Researcher: A phenylalanine sits among leucines and an isoleucine at this site on a Knr4/Smi1-like domain-containing protein from Variovorax.

The target sequence is MVNFKSLGLSEAELSKFEKLGIPYKKSLKKELLAASKIGPASEAEINELEADFGRLPEDYREFLSTINGGVPDRNGFVLNGKKISLSEFFAVDGPKNISQTIRSKLVGYENRIPSNSIPIGGTVGGDLILMFVGGHGGFSGIYLWRHEIEAENAGNEFYGNVEKLTEDFSSLLASLV

The starting 68-residue minibinder is SMSIQVEILLVLMMFVAENYEEFVEKVKDMTPDEFVEYAKEELKQIDPEDIEKNKDFLKDWFDEFMSQ

Here is the predicted structure of the unmutated complex.
């Protein structure tokens, strides 16, 4: 079973910032923690995502409606003999201090990823994890978007640098070491 | 809802934590007024008018950061 650390700010992170000399007003501690908290995605947030991309697979929909992004406690998988480390899975949306959200990545990667893909996570090396739900062009399931070969996408509508990982989200999680 | 000062502080702390060495090098010779203008440019998630309205809060934060 993969466990997740929330993307929101924790007391341990505030303590670490203080030790690094990054001030925060201690009287605002509770408000800072509450304001950065990532909870379950709302039905409205999920419905808007489905309006944009189509019906989400039930396992991933459940992940968003409960955990809604996070850092997995097992983050490694192997592709072509090389270990790749996940940084996080994204929340649907969130407070401004959290850039690891689907909505933020859709804006930032506009015209760089296939228009029918959902950016659901990132890797330490700067790659993306993409989900395709509609089966368009034979793309269905979970894929790695390789940033190092992005320039090879000319004429391919941004499909030239994606590589399939698993059939579904649960299979990806089960593969993590 | 969340106060704008809490929002600014959250964004600022994460920006600094993610870019610590570059941040220190960039701001080390700034006055507090210069830092406010820098924050308007760098904290893109925050409306610059909200930065201006809360400039004393930011200057106090900056003075504390630089005092250590």
């Amino acid at each position: 079973m993969v466990n997740f650390k929330s993307l929101g700010l924790s007391e341990a992170e505030l303590s670490k910032f203080e030790k690094l000399g990054i001030p925060y007003k201690k009287s605002l501690k509770k408000e800072l923690l509450a304001a950065s908290k990532i909870g379950p995605a709302s039905e409205a947030e999920i419905n808007e995502l489905e309006a944009d991309f189509g019906r989400l697979p039930e396992d991933y929909r459940e992940f968003l409606s409960t955990i809604n992004g996070g850092v997995p406690d097992r983050n490694g998988f192997v592709l072509n003999g090389k270990k790749i480390s996940l940084s996080e899975f994204f929340a649907v949306d969130g407070p401004k201090n959290i850039s690891q959200t689907i909505r933020s990545k859709l804006v930032g990667y506009e015209n760089r990823i296939p228009s029918n893909s959902i950016p659901i996570g990132g890797t330490v090396g700067g790659d993306l994890i993409l989900m395709f739900v509609g089966g368009h062009g034979g793309f269905s399931g979970i894929y790695l978007w390789r940033h190092e070969i992005e320039a090879e996408n000319a004429g391919n509508e941004f499909y030239g640098n994606v590589e399939k990982l698993t059939e579904d989200f649960s299979s990806l999680l089960a593969s993590l070491v | 809802s969340m106060s704008i000062q809490v929002e600014i502080l959250l964004v600022l702390m994460m920006f600094v934590a993610e870019n610590y060495e570059e941040f220190v090098e960039k701001v080390k010779d700034m006055t507090p007024d210069e830092f406010v203008e820098y924050a308007k440019e760098e904290l893109k998630q925050i409306d610059p008018e909200d930065i201006e309205k809360n400039k004393d809060f930011l200057k106090d934060w900056f003075d504390e950061f630089m005092s250590q």

How do they meet?

Modeller: The binder's first helix lies across target Phe17, Ile22 and Leu32 and reaches Lys96 and Asn97, while its third helix meets the target loop around Pro23. All structures and outcomes here are computed predictions, with no experimental measurement behind them.

Researcher: Binder Met14, in the first helix, rests against target Phe17. What does M14T do?

Modeller: The predicted effect is positive, and this becomes the best design so far. Thr14 hydrogen bonds to target Asn97, suggesting that a small polar side chain suits this edge of the hydrophobic patch.

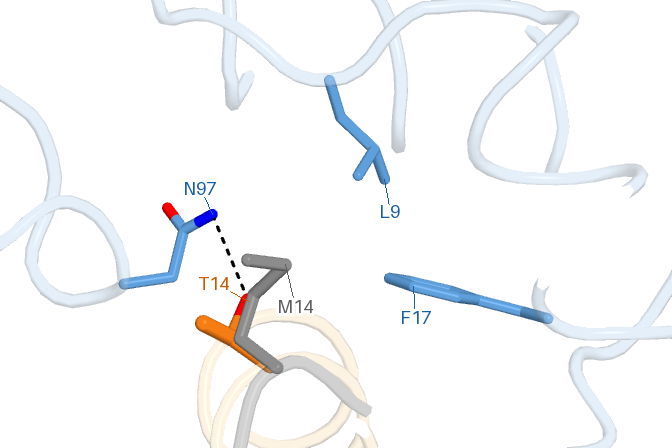
M14T with target Leu9, Phe17 and Asn97, showing the old side chain in gray, the new in orange and target residues in blue. Dashes in these pictures mark polar contacts in a single prediction; the text counts only contacts that most of the models share.

Researcher: In the same helix, Glu7 forms a salt bridge with target Lys96. What about E7M?

Modeller: It is predicted to be neutral, so Glu7 stays. Methionine still lies against Lys96, and nonpolar contact may compensate for the lost charge pairing.

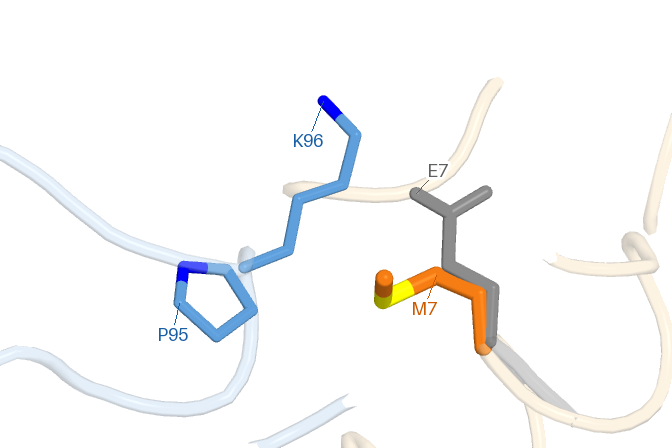
E7M beside target Pro95 and Lys96.

Researcher: And T14Q, replacing the threonine bonded to target Asn97?

Modeller: The prediction is neutral against the best design so far, which keeps Thr14. Glutamine only grazes target Phe17 and Asn97, so the contacts don't explain why it does as well.

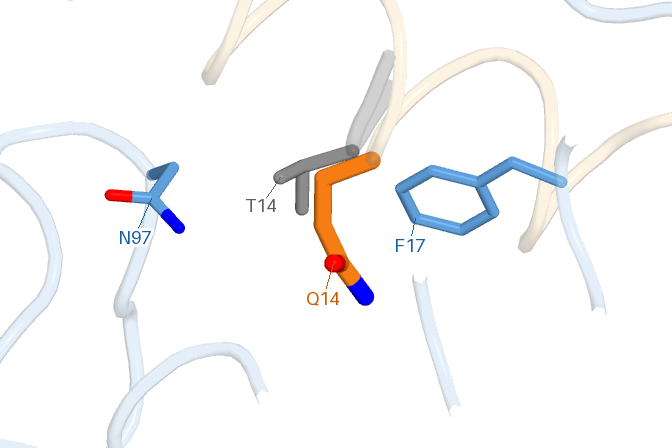
T14Q with target Phe17 and Asn97.

Researcher: Binder Glu7 pairs with target Lys96, and Val16, further along the helix, touches target Ile22. How do E7F and V16T fare together?

Modeller: Their predicted effect is strongly negative, and neither is kept. The binder cannot be placed reliably, so its new contacts are unknown and neither replacement can be singled out.

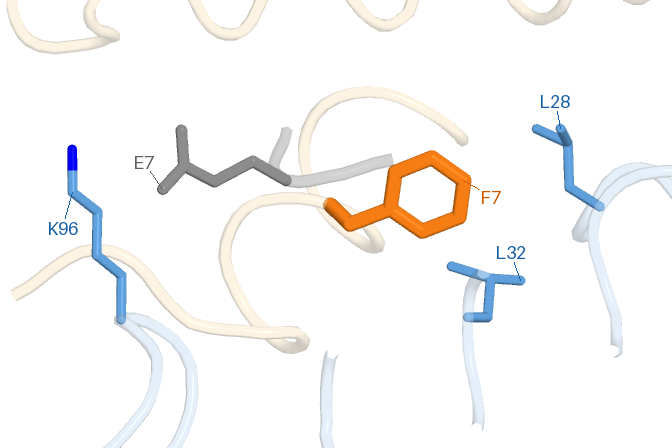
E7F, laid onto the earlier design's pose, with target Leu28, Leu32 and Lys96.

Researcher: In the binder's third helix, Phe65 covers target Gly21, Ile22 and Pro23. What happens with F65I?

Modeller: That is predicted to be deleterious, so Phe65 remains. Isoleucine reaches only Pro23, probably because it cannot span the loop as the broad ring does.

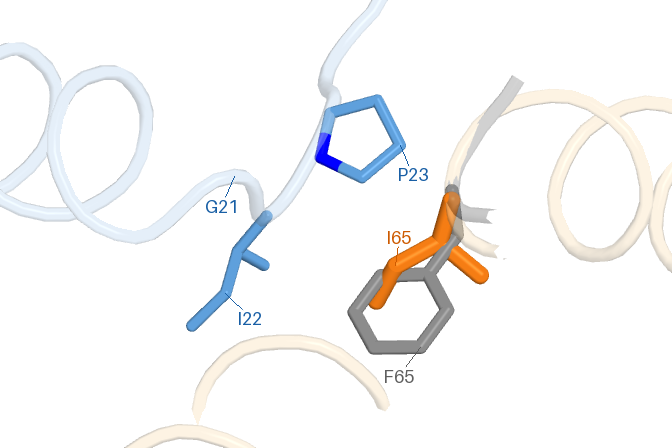
F65I beside target Gly21, Ile22 and Pro23.

Researcher: Its neighbour Glu64 also touches target Pro23. What about E64D?

Modeller: This replacement is predicted to be beneficial and joins M14T in the best design so far. The shorter aspartate keeps the charge and the Pro23 contact. Binder Leu9 loses target Tyr24 and binder Phe65 loses target Gly21, so the contacts offer no clear reason for the gain.

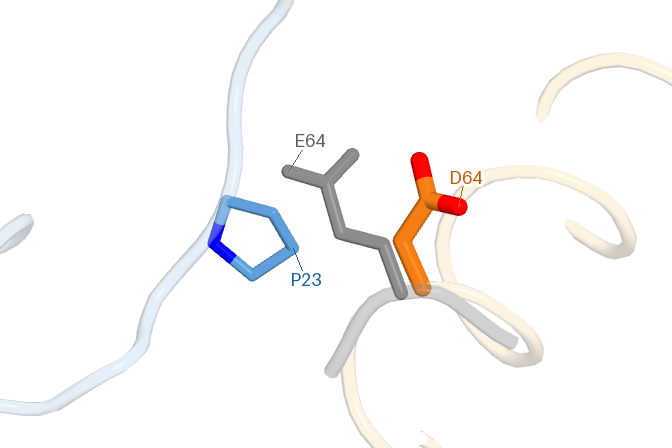
E64D with target Pro23.

Researcher: Back in the first helix, Val6 sits against target Glu31 and Leu32. What does V6Y do?

Modeller: The predicted effect is strongly negative, and valine stays. Tyrosine touches target Leu28 and hydrogen bonds to Glu31, but both it and binder Met13 lose Leu32. The large ring probably disturbs close packing that a hydrogen bond cannot replace.

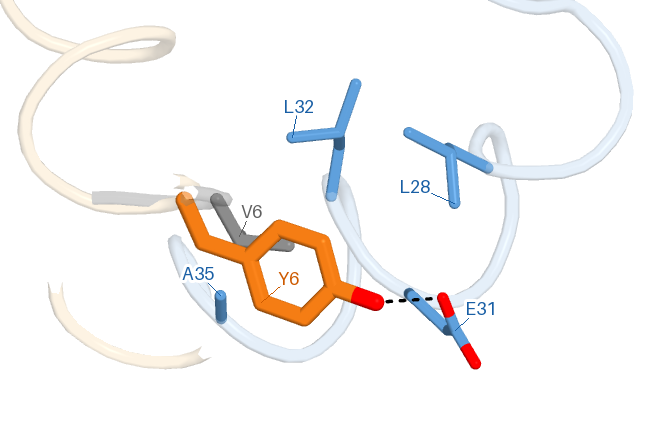
V6Y among target Leu28, Glu31, Leu32 and Ala35.

Researcher: In the binder's loops, Met2 just brushes target Glu31, and Lys44 has no lasting target contact. What about M2P with K44P?

Modeller: Together they are predicted to be beneficial, and both are carried forward. Pro2 rests on target Ala35, while Pro44 has no stable partner on the target. The added contact or stiffer loops could help, but the credit cannot be divided.

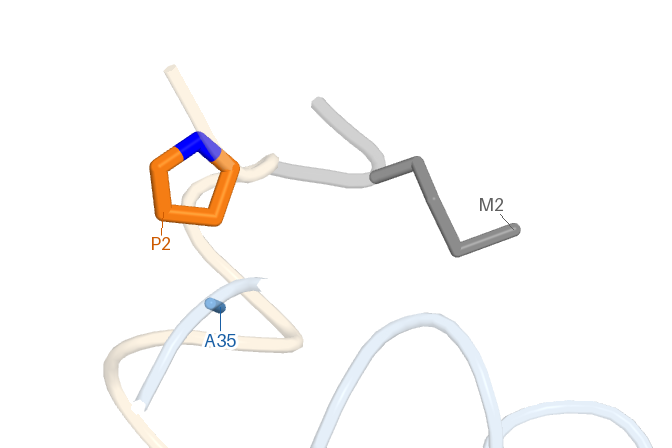
M2P near target Ala35, with the old binder laid onto the new pose.

Researcher: Binder Pro2 now meets target Ala35, and first-helix Val11 meets target Lys96 and Asn97. How do P2Q and V11Q fare?

Modeller: The pair is predicted to be strongly deleterious and is dropped. Gln2 makes no lasting contact, and Gln11 retains only Asn97. Binder Thr14 loses its hydrogen bond and binder Tyr20 its packing against target Leu20, although binder Leu9 and Phe57 gain contacts. The interface seems to shift, through either replacement or both.

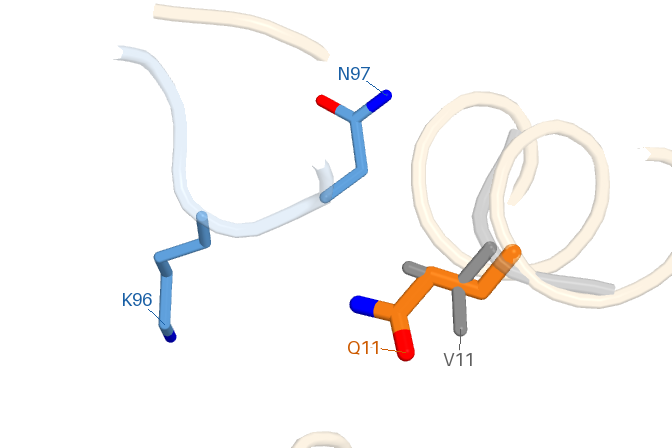
V11Q with target Lys96 and Asn97.

Researcher: With both prolines present, binder Val6 still touches target Glu31 and Leu32. What does V6Y do in this design?

Modeller: Again the predicted effect is strongly negative, so Val6 stays. Tyrosine contacts target Leu28, Glu31 and Leu32, but binder Pro2, Met13 and Thr14 lose their links to target Ala35, Leu32 and Asn97, respectively. Its bulk may displace the helix.

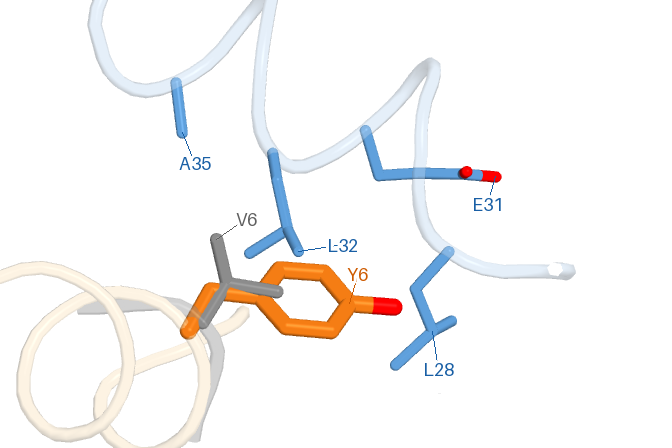
V6Y with target Leu28, Glu31, Leu32 and Ala35.

Researcher: What about V6T with L10M? Binder Leu10, a turn beyond that valine, touches target Leu32, Ala35, Ser36 and Asn97.

Modeller: The predicted effect is negative, and neither is adopted. Thr6 keeps valine's contacts and adds a hydrogen bond to target Glu31, while Met10 loses Leu32 and keeps the rest. Poorer hydrophobic cover of Leu32 is a plausible cause, and either replacement could contribute.

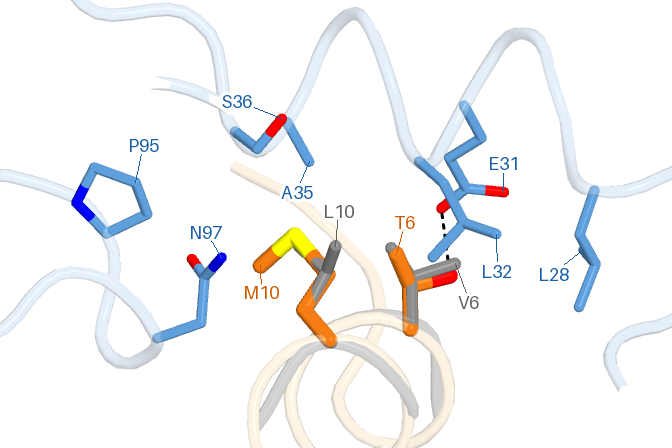
V6T and L10M with target Leu28, Glu31, Leu32, Ala35, Ser36, Pro95 and Asn97.

Researcher: Ile4, in the binder's first helix, has no consistent contact with the target. And I4L?

Modeller: It is predicted to be neutral, leaving the best design so far unchanged. Leucine doesn't engage the target either, which probably explains the tolerance.

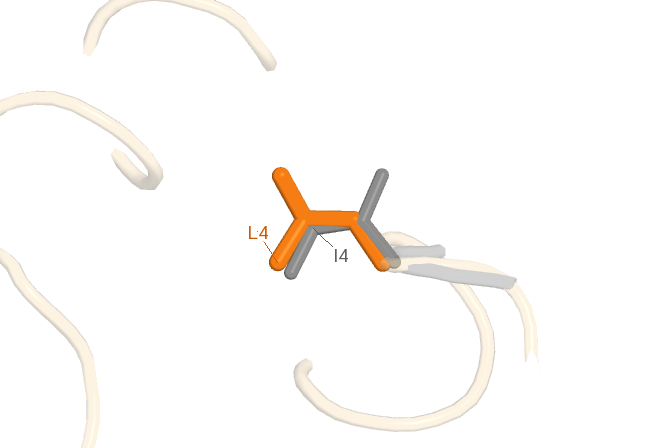
I4L, with no target residue close enough to draw.

Researcher: In that helix, Glu7 touches target Lys96, while Tyr20 lies against target Leu20 and hydrogen bonds to its backbone. What do E7A and Y20L do?

Modeller: This design is predicted to be deleterious and is set aside. Ala7 loses Lys96, the new leucine touches target Leu20 without the hydrogen bond, and binder Pro2 leaves target Ala35. Alanine's short reach or the missing tyrosine hydroxyl could each matter.

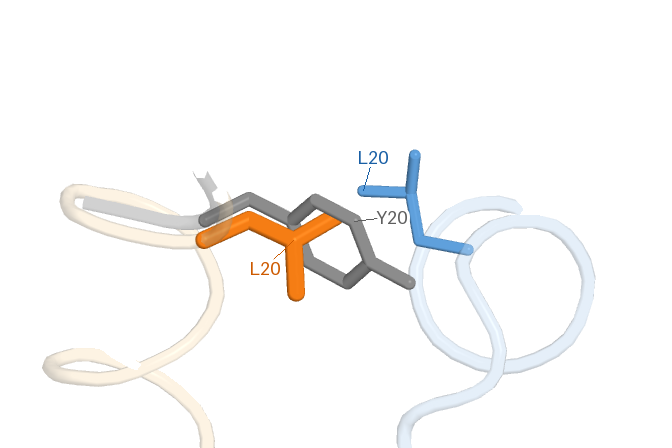
Binder Y20L beside target Leu20.

Researcher: Binder Met13 extends from the first helix among target Phe17, Ile22, Tyr24 and Leu32. What about M13G?

Modeller: A negative effect is predicted, so methionine stays. Glycine only skims Phe17 and Ile22, and binder Tyr20 loses its bond to the target backbone. Removing the side chain probably leaves a hydrophobic gap and may loosen the helix.

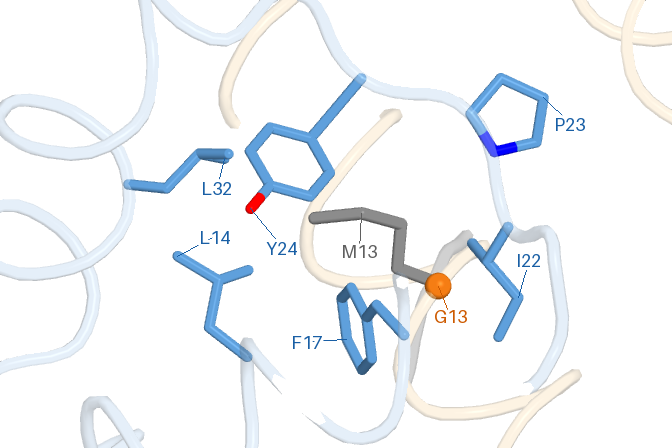
M13G among target Leu14, Phe17, Ile22, Pro23, Tyr24 and Leu32.

Researcher: Binder Thr14 still hydrogen bonds to target Asn97. How does T14I compare?

Modeller: It is predicted to be deleterious, and threonine is retained. Isoleucine touches target Phe17 and Asn97 without that bond, while binder Glu7 and Val11 lose contact with target Lys96 and binder Gln45 loses its backbone hydrogen bond there. Since glutamine matches threonine and methionine trails it, polarity may matter more than one particular bond.

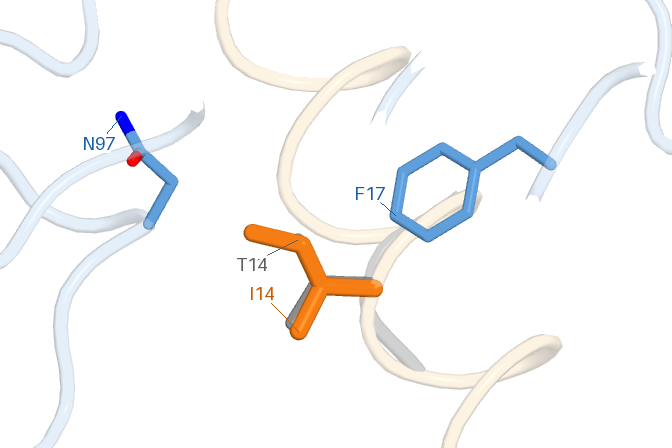
T14I with target Phe17 and Asn97.

Researcher: And I4L together with V6Y, where binder Ile4 has no regular partner and Val6 meets target Glu31 and Leu32?

Modeller: The predicted effect is strongly negative, and neither is kept. Leu4 remains unengaged, while Tyr6 touches target Leu28, Glu31 and Leu32. Binder Pro2, Met13 and Thr14 lose the same links as before. The single replacements point to tyrosine as the cause.

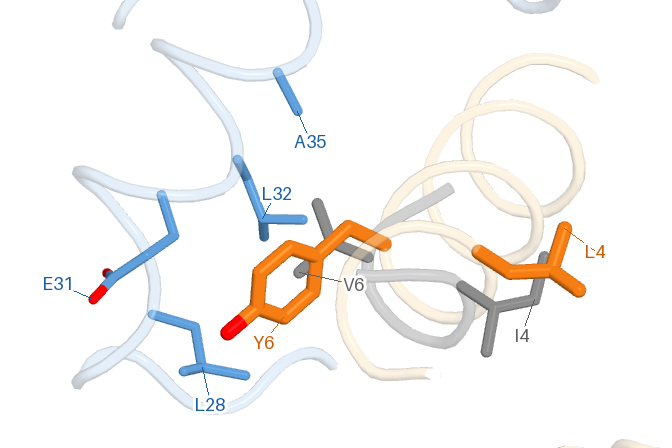
V6Y and I4L with target Leu28, Glu31, Leu32 and Ala35.

Researcher: Which design is best overall?

Modeller: The one carrying M2P, M14T, K44P and E64D. Their combined predicted effect is strongly positive relative to the start, and the interface is modelled with confidence.

Its sequence is SPSIQVEILLVLMTFVAENYEEFVEKVKDMTPDEFVEYAKEELPQIDPEDIEKNKDFLKDWFDDFMSQ

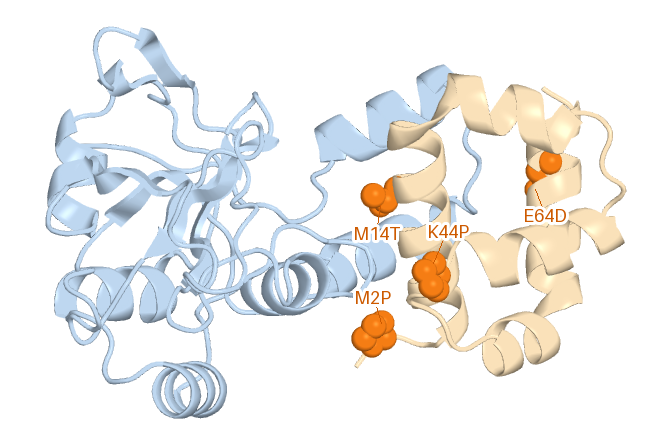
The final complex, with the target in pale blue, the binder in pale orange and side chains that differ from the start as orange spheres.

Researcher: What does this target want from a binder?

Modeller: The predictions favor a closely fitting hydrophobic face on the first helix: compact Val6 and Leu10 against target Leu32, Met13 reaching target Phe17 and Ile22, and Val11 beside target Lys96 and Asn97. Binder position 14 does best with a polar side chain near Asn97, while position 7 tolerates methionine as well as glutamate.

Along the target stretch from Leu20 to Pro23, the best model uses aromatic binder residues: Tyr20 and Trp61 for hydrogen bonds to the backbone, and Phe65 for broad cover. The predictions also favor aspartate at binder position 64 and prolines at 2 and 44, taken together.

They argue against tyrosine at binder position 6 above all among single replacements, and against glycine at 13 and isoleucine at 14 or 65. Keeping binder Leu10, Val11, Val16 and Tyr20 looks prudent, though that evidence comes only from paired replacements.